Client: The target is muscle fatty acid-binding protein from Elateroidea: MALDAFLGKKYKLESSENFDEYLKAIGVNIMLRKVANTASPVVELTKSGDQYTISSVTTFRTIVVSFKDGVEFETDTVDGRKVKSTITVDGTTLHEVQKDASGKEHTIDRLFSENEIKMVLKYDDIVCIRIYKSQ

The starting design is an 83-residue minibinder: DEKEKLLKEMEELMEKIKDILDKYKDNDNEKFKEMRKILKAFEESFDEVKNDDDITEKDLKQQLDFLIEIYEFLIKLDKKENQ

In silico complex, binder last:
């Protein structure tokens, strides 16, 4: 598996474009958006059997998402709302589709390489790009 | 009403957070630096939150819960620095 080359590597957020606009569009309130925009998470992907785990670590909070390739699961948005998510593995890319209770969708693509993860978040006509650099 | 009660609790908690952080204002520890940035973000947006007629009790509760999480983290960090 091409993605396996990046398991256990840590990547820290270096740049973020349109993140506030993305968060606003998906309904995150202003105070939580301000806080989210100050964070510089460290992201790690691990795997146990057929289960992947993405961890995002900030100073006071660790967010953990576990999934199987192509299997829908329930998770929370950054502001605690319940969504249905499906993450698929395509080469070195994780493709995520999240659906809220109203059926609205947004996508999160994570493109892994040795030196970086390029995270592309899309909702409506908003494209947010976040670049994580290997530590 | 309930919104005003939540806003008051948020404001009081922000002050408690500030009191802890002020004890460490000259401390270069990355955890304290990050917490000061977060408090500043809350302070900068609080007037807008107070004046937002469309904000819900649920939104305010979420923000208060986050402030509680920050406060509890700082209490633990403050206790550790004094041992």
């Amino acid at each position: 598996m091409a993605l396996d080359a990046f398991l256990g590597k840590k990547y820290k957020l270096e740049s973020s474009e349109n993140f506030d606009e993305y968060l606003k569009a998906i309904g995150v309130n202003i105070m939580l958006r301000k806080v989210a925009n100050t964070a510089s998470p460290v992201v790690e992907l691990t795997k146990s059997g057929d289960q992947y785990t993405i961890s995002s670590v900030t100073t006071f909070r660790t967010i953990v998402v576990s999934f199987k390739d192509g299997v829908e699961f329930e998770t929370d948005t950054v502001d605690g709302r319940k969504v249905k998510s499906t993450i698929t593995v395509d080469g070195t890319t994780l493709h995520e589709v999240q659906k809220d209770a109203s059926g609205k969708e947004h996508t999160i693509d994570r493109l892994f390489s040795e030196n970086e993860i390029k995270m592309v978040l899309k909702y409506d006509d908003i494209v947010c790009i976040r670049i994580y650099k290997s530590q | 009403d309930e919104k005003e009660k939540l806003l008051k609790e948020m404001e009081e908690l922000m002050e408690k957070i500030k009191d802890i952080l002020d004890k460490y204002k000259d401390n270069d520890n990355e955890k304290f630096k990050e917490m000061r940035k977060i408090l500043k973000a809350f302070e900068e947006s609080f007037d807008e939150v107070k004046n937002d007629d469309d904000i819900t009790e649920k939104d305010l509760k979420q923000q208060l819960d986050f402030l509680i999480e920050i406060y509890e983290f700082l209490i633990k960090l403050d206790k550790k620095e004094n041992q």

How does it sit?

Consultant: The binder's second and third helices lie against a helical stretch of the target, including Met31, Leu32, Lys34 and Val35, and a target loop carrying Thr59, Phe60 and Arg61. The third helix also hydrogen-bonds to target Asn29 and Asp79. All structures and binding effects here are computed estimates that experiments would have to confirm.

Client: Binder Ile38 rests on target Val35 and Phe60, while binder Asp59 grazes target Asn29. Does the I38M, D59T variant bind less or more avidly than the start?

Consultant: About equally, by prediction, so the start remains the working design. Binder Met38 keeps the same partners, and binder Thr59 settles against target Asn29 without evident benefit.

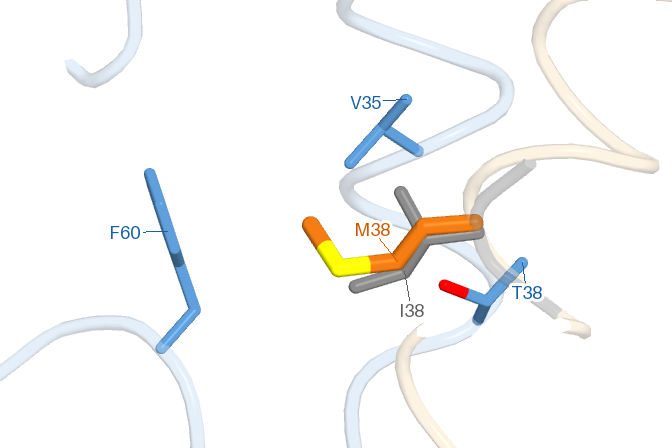
I38M beside target Val35, Thr38 and Phe60, with the old side chain gray, the new one orange and target residues blue. The close-ups each come from a single predicted structure, whose polar contacts are dashed; some don't hold up in repeat predictions, and the text doesn't count them.

Client: Binder Gln63 hydrogen-bonds to target Asn29 and touches its Met31 and Leu32. Binder Phe66 meets target Leu32, Val35, Phe60 and Arg61. What do Q63M and F66L do to affinity?

Consultant: They raise predicted affinity, and both are kept. Binder Met63 lies against target Asn29 and Met31, while binder Gln62 takes over the hydrogen bond. Binder Leu66 retains every partner except target Arg61. Aliphatic side chains may fit this largely greasy patch better, though neither change can be credited alone.

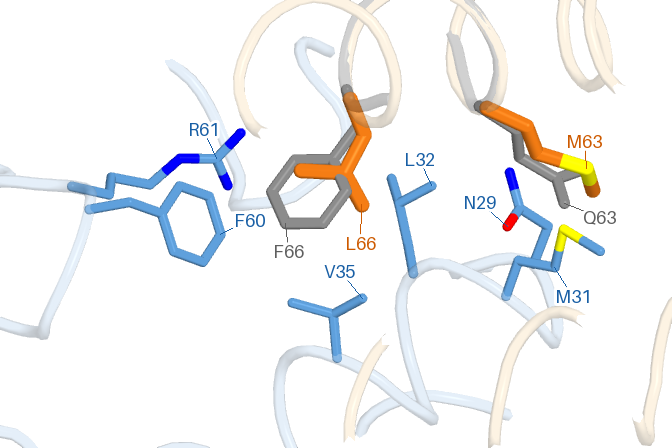
F66L and Q63M among target Asn29, Met31, Leu32, Val35, Phe60 and Arg61.

Client: Binder Gln62 also hydrogen-bonds to target Asp79's backbone, and binder Glu69 touches target Phe60 and salt-bridges to its Arg61. With binder Met63 on target Asn29 and Met31, would a Q62K, M63Y, E69Q variant beat the working design?

Consultant: Probably not; it is predicted to fall short. Binder Tyr63 hydrogen-bonds to target Asn29, but binder Lys62 keeps only the backbone bond, and binder Gln69 loses the salt bridge. That lost charge pair may outweigh the new contacts.

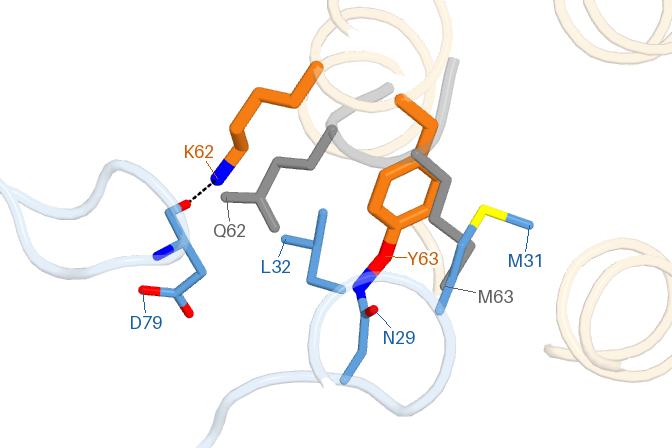
M63Y and Q62K near target Asn29, Met31, Leu32 and Asp79.

Client: Binder Ser45 brushes target Ile30, Met31 and Lys34. Tell me whether S45G leaves binding better or worse.

Consultant: Better, in the model, and it joins the working design. Glycine itself makes little contact, but binder Glu44 now leans on target Lys34 and binder Glu48 forms a salt bridge with it. Removing the side chain perhaps lets those neighbours reach the lysine.

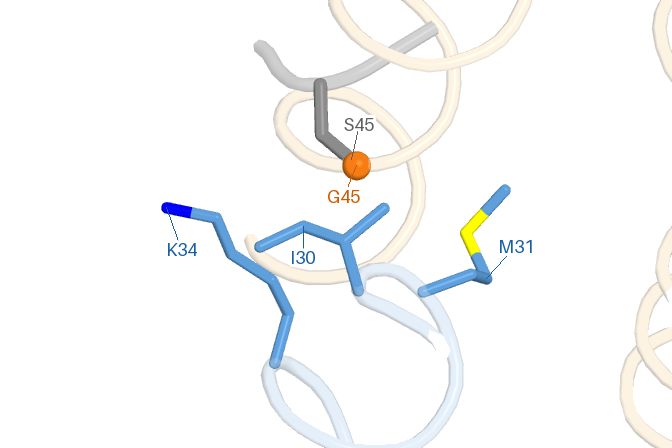
S45G beside target Ile30, Met31 and Lys34.

Client: Binder Phe46 touches target Met31, and binder Glu48 pairs with target Lys34. Is the F46Y, E48D variant less or more avid?

Consultant: About equally avid, as computed, so neither change stays. The tyrosine still meets target Met31, and the shorter aspartate trades the salt bridge for contact with target Ile30. That bridge seems dispensable here.

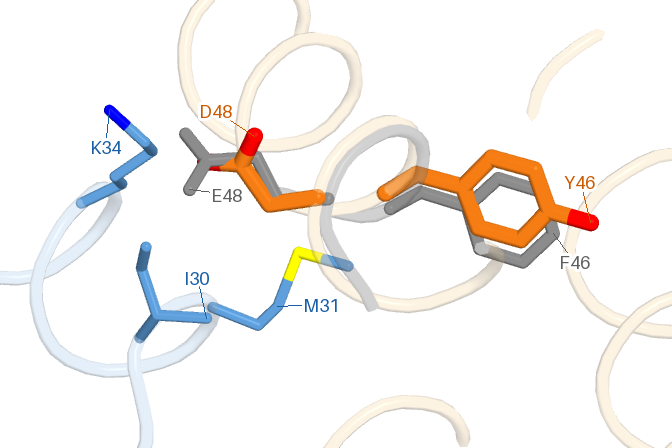
E48D and F46Y near target Ile30, Met31 and Lys34.

Client: Binder Glu44 contacts target Lys34, binder Met63 target Asn29 and Met31, and binder Glu69 target Phe60 and Arg61. What do E44F, M63F and E69L do to affinity?

Consultant: They lower predicted affinity sharply. Binder Phe44 still touches target Lys34, but binder Phe63 keeps only target Met31, and binder Leu69 has no steady partner. The salt bridges to target Lys34 and Arg61 both vanish, and extra hydrophobic bulk apparently cannot compensate.

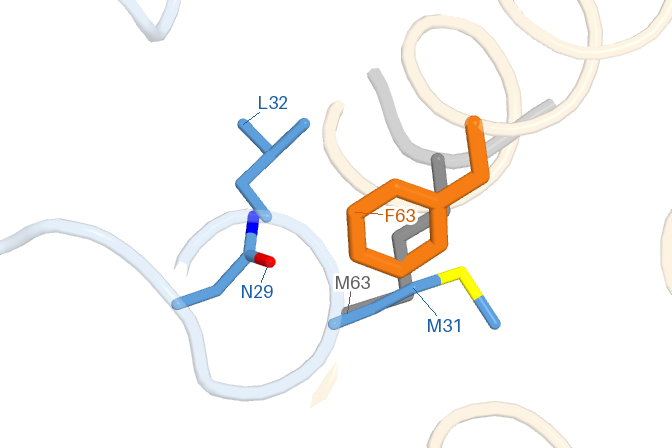
M63F beside target Asn29, Met31 and Leu32.

Client: Binder Lys31 lies against target Thr59. Assuming K31A were built, would it beat the working design?

Consultant: Probably not; they are expected to be even, so lysine stays. Alanine hardly reaches target Thr59, suggesting that this contact contributes little.

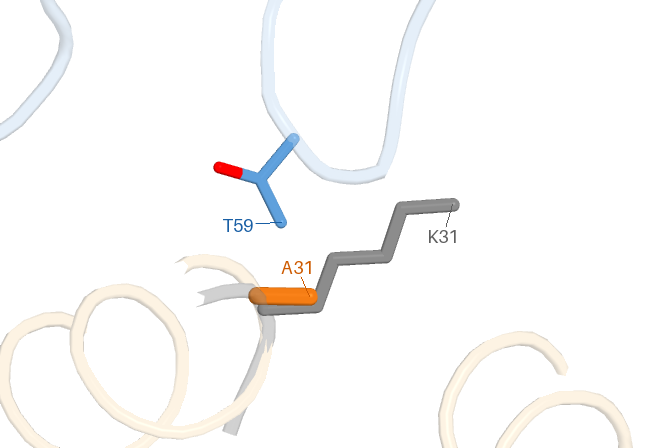
K31A next to target Thr59.

Client: Binder Met35 and Glu44 touch target Thr59 and Lys34 respectively, and binder Asp59 skims target Asn29. Do M35H, E44Q and D59I leave binding better or worse?

Consultant: Far worse, by prediction. Each new side chain contacts its predecessor's partner, yet binder Met63, Leu66 and Glu69 lose target Asn29, Leu32 and Phe60 respectively. The third helix may sit less snugly, though the responsible change is unclear.

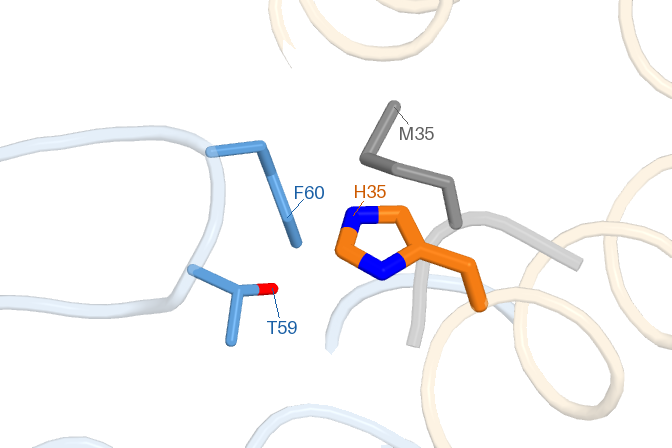
M35H near target Thr59 and Phe60.

Client: Binder Glu69 touches target Phe60 and pairs with target Arg61. Does E69K alone give less or more avid binding?

Consultant: Less avid, in the model. The lysine finds no lasting contact. This single change suggests that the negative charge matters, since a positive side chain cannot pair with arginine.

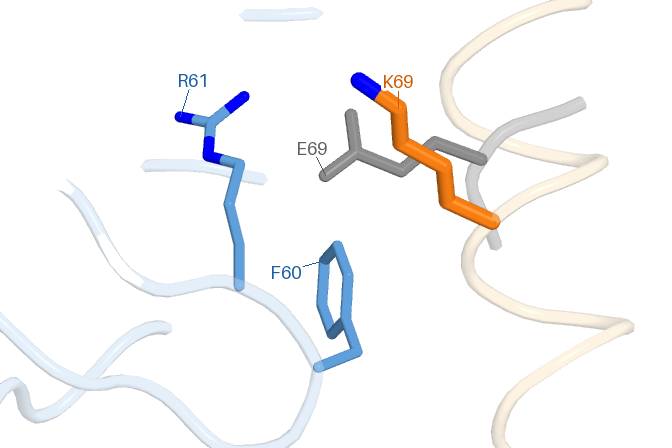
E69K beside target Phe60 and Arg61.

Client: Binder Met35 meets target Thr59, binder Ile38 target Phe60, and binder Leu66 target Leu32, Val35 and Phe60. How do M35S, I38V and L66P affect affinity?

Consultant: Predicted affinity drops. Binder Ser35 and Val38 both touch target Phe60, but binder Pro66 retains only target Leu32. Proline covers less of the hydrophobic patch and tends to disrupt helices, making it a plausible contributor.

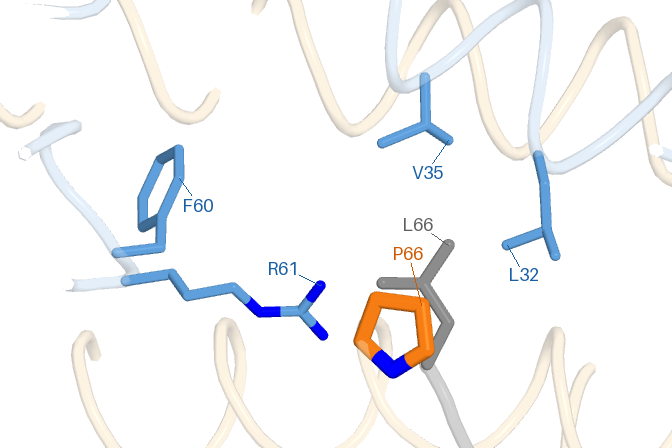
L66P among target Leu32, Val35, Phe60 and Arg61.

Client: Binder Glu34 rests on target Thr59, binder Leu66 covers that hydrophobic patch, and binder Glu69 pairs with target Arg61. Would an E34Q, L66P, E69R variant beat the working design?

Consultant: Probably not; it is predicted to fall far short. Binder Gln34 gains a hydrogen bond to target Thr38's backbone, but proline again keeps only target Leu32, and binder Arg69 sits close to target Arg61. Charge repulsion probably compounds the lost packing.

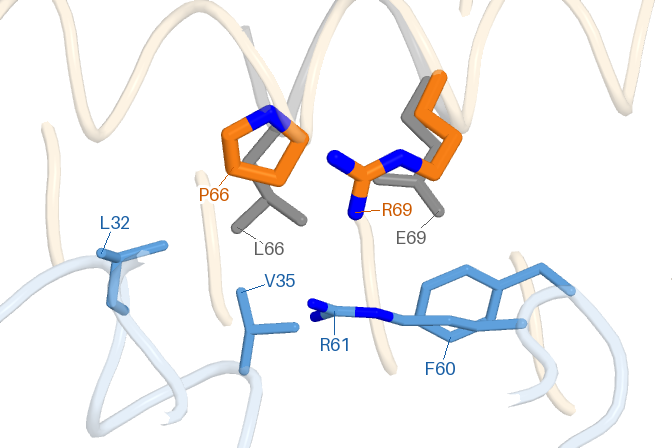
L66P and E69R near target Leu32, Val35, Phe60 and Arg61.

Client: Binder Glu44 touches target Lys34, binder Gly45 grazes target Met31 and Lys34, and binder Met63 meets target Asn29 and Met31. Tell me whether E44Q, G45W and M63L leave binding better or worse.

Consultant: Much worse, as computed. Binder Trp45 presses on target Met31 and binder Leu63 on target Met31 and Leu32, but binder Gln44 disengages and binder Glu48 loses its salt bridge. Tryptophan may crowd the space glycine opens, though its effect is not isolated.

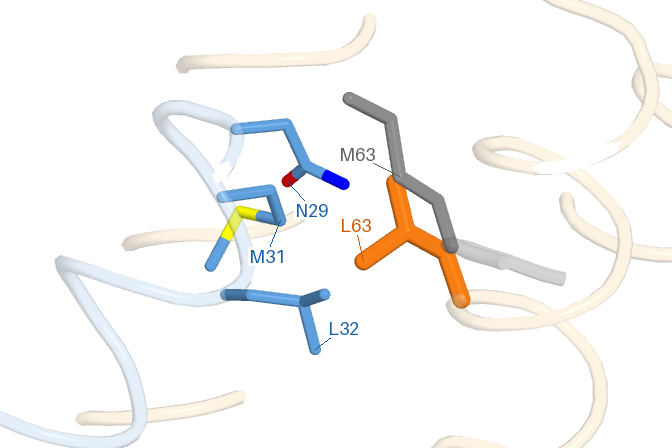
M63L beside target Asn29, Met31 and Leu32.

Client: Binder Glu44 and Glu48 both engage target Lys34. Does the E44W, E48L variant bind less or more avidly?

Consultant: Less avidly, by prediction. The tryptophan lies against target Lys34 and the leucine against target Ile30. Neither can balance the lysine's charge, which likely explains the decline.

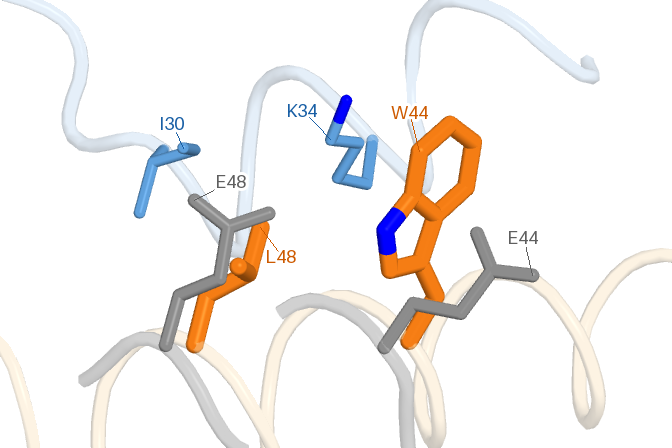
E48L and E44W near target Ile30 and Lys34.

Client: Binder Met35 contacts target Thr59, and binder Glu48 bridges to target Lys34. What do M35S and E48Q do to affinity?

Consultant: They lower it in the model. The serine merely brushes target Phe60, and the glutamine target Ile30 and Lys34. Binder Leu66 and Glu69 also lose target Phe60, so looser packing and the missing charge could both contribute.

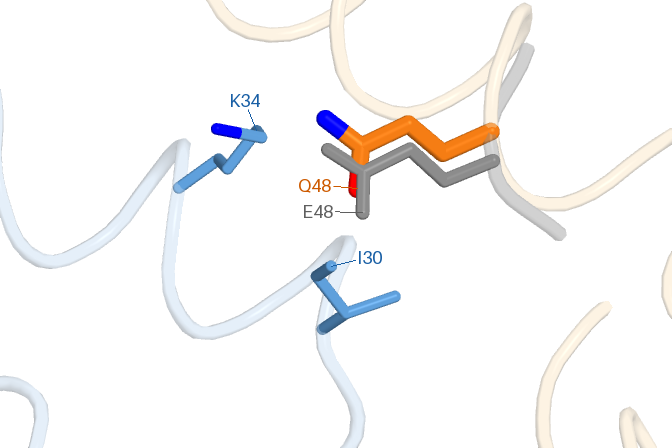
E48Q beside target Ile30 and Lys34.

Client: Binder Glu48 and Glu69 pair with target Lys34 and Arg61 respectively, and binder Gln62 hydrogen-bonds to target Asp79's backbone. If built, would E48L, Q62G, E69Q beat the working design?

Consultant: Probably not; weaker binding is expected. Binder Leu48 and Gln69 make only glancing contacts, and binder Gly62 has none that persists. Losing these polar links together is the likely cost.

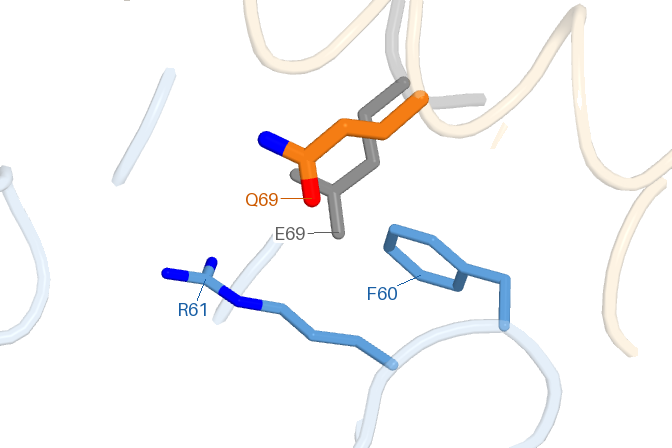
E69Q near target Phe60 and Arg61.

Client: Binder Ile38 touches target Phe60, binder Phe42 sits on target Met31 and Val35, and binder Glu72 has no steady partner. Do I38V, F42M and E72D leave binding better or worse?

Consultant: Better, by prediction, and all are carried forward. Binder Val38 meets target Val35 and Phe60, while binder Met42 only skims the phenylalanine's partners and binder Asp72 stays unengaged. Binder Met10 and Ala41 gain target Met31 and Val35 respectively, and binder Glu44 salt-bridges to target Lys34. Less bulk may let the second helix settle better, but no single change can claim the gain.

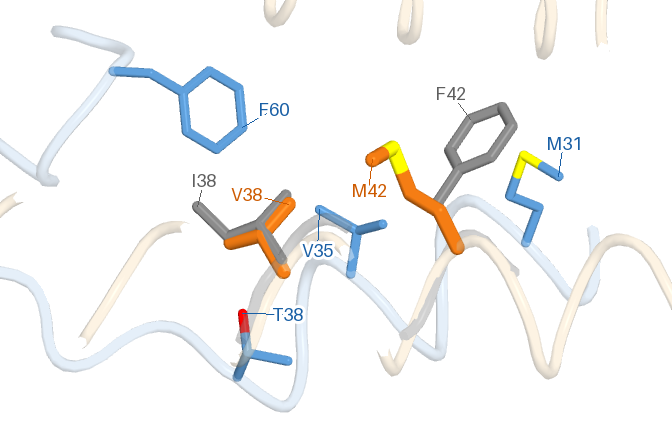
I38V and F42M among target Met31, Val35, Thr38 and Phe60.

Client: Binder Met35 now touches target Thr59 and Phe60. Is the M35Y variant less or more avid?

Consultant: Far less avid, as modelled. Tyrosine keeps both partners, but binder Lys31 and Glu34 lose target Thr59, and binder Phe46 loses target Met31. The rigid ring may wedge the surfaces apart where flexible methionine fits.

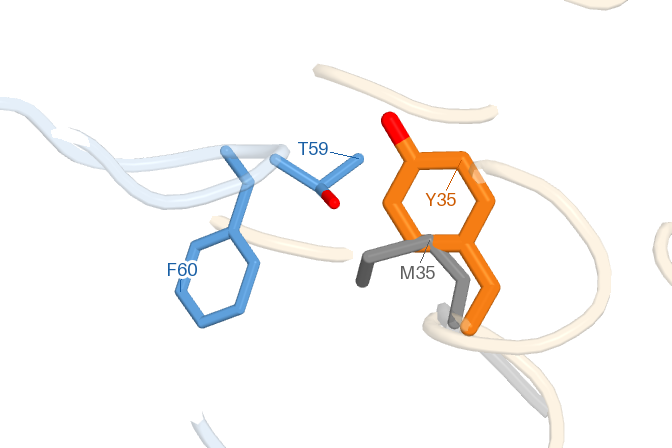
M35Y beside target Thr59 and Phe60.

Client: Which design comes out best overall?

Consultant: The one carrying I38V, F42M, S45G, Q63M, F66L and E72D. It is predicted to bind far better than the start, with a confidently modelled interface: DEKEKLLKEMEELMEKIKDILDKYKDNDNEKFKEMRKVLKAMEEGFDEVKNDDDITEKDLKQMLDLLIEIYDFLIKLDKKENQ

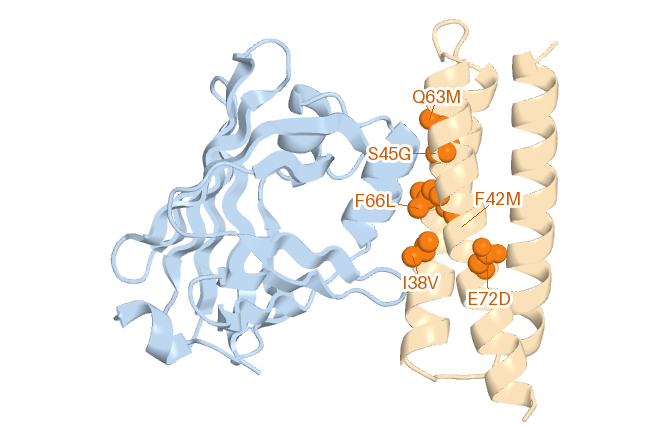
The final complex, with the target pale blue, the binder pale orange and side chains that differ from the start as orange spheres.

Client: So what does this target want from a binder?

Consultant: The predictions favor a hydrophobic centre of moderate bulk. Binder Val38 and Leu66 cover target Val35 and Phe60, with binder Met35, Ile70 and Phe73 also surrounding that phenylalanine. Binder Met10, Phe46 and Met63 meet target Met31. Single changes support flexible methionine at binder position 35 and glycine at 45, whereas Val38, Met42, Met63 and Leu66 help only as tested in combinations.

Around that centre, they favor complementary polar groups: binder Glu69 facing target Arg61, acidic side chains at binder positions 44 and 48 near target Lys34, and binder Gln62 hydrogen-bonding to target Asn29 and Asp79. The case for binder Glu69 is clearest, since every variant replacing it is predicted to bind more weakly.

On the binder, they argue against positive charge at 69 and tyrosine at 35. With less certainty, because those changes come in groups, they also disfavor serine or histidine at 35, proline at 66, aromatic rings at 44, 45 or 63, and stripping the acids from around target Lys34.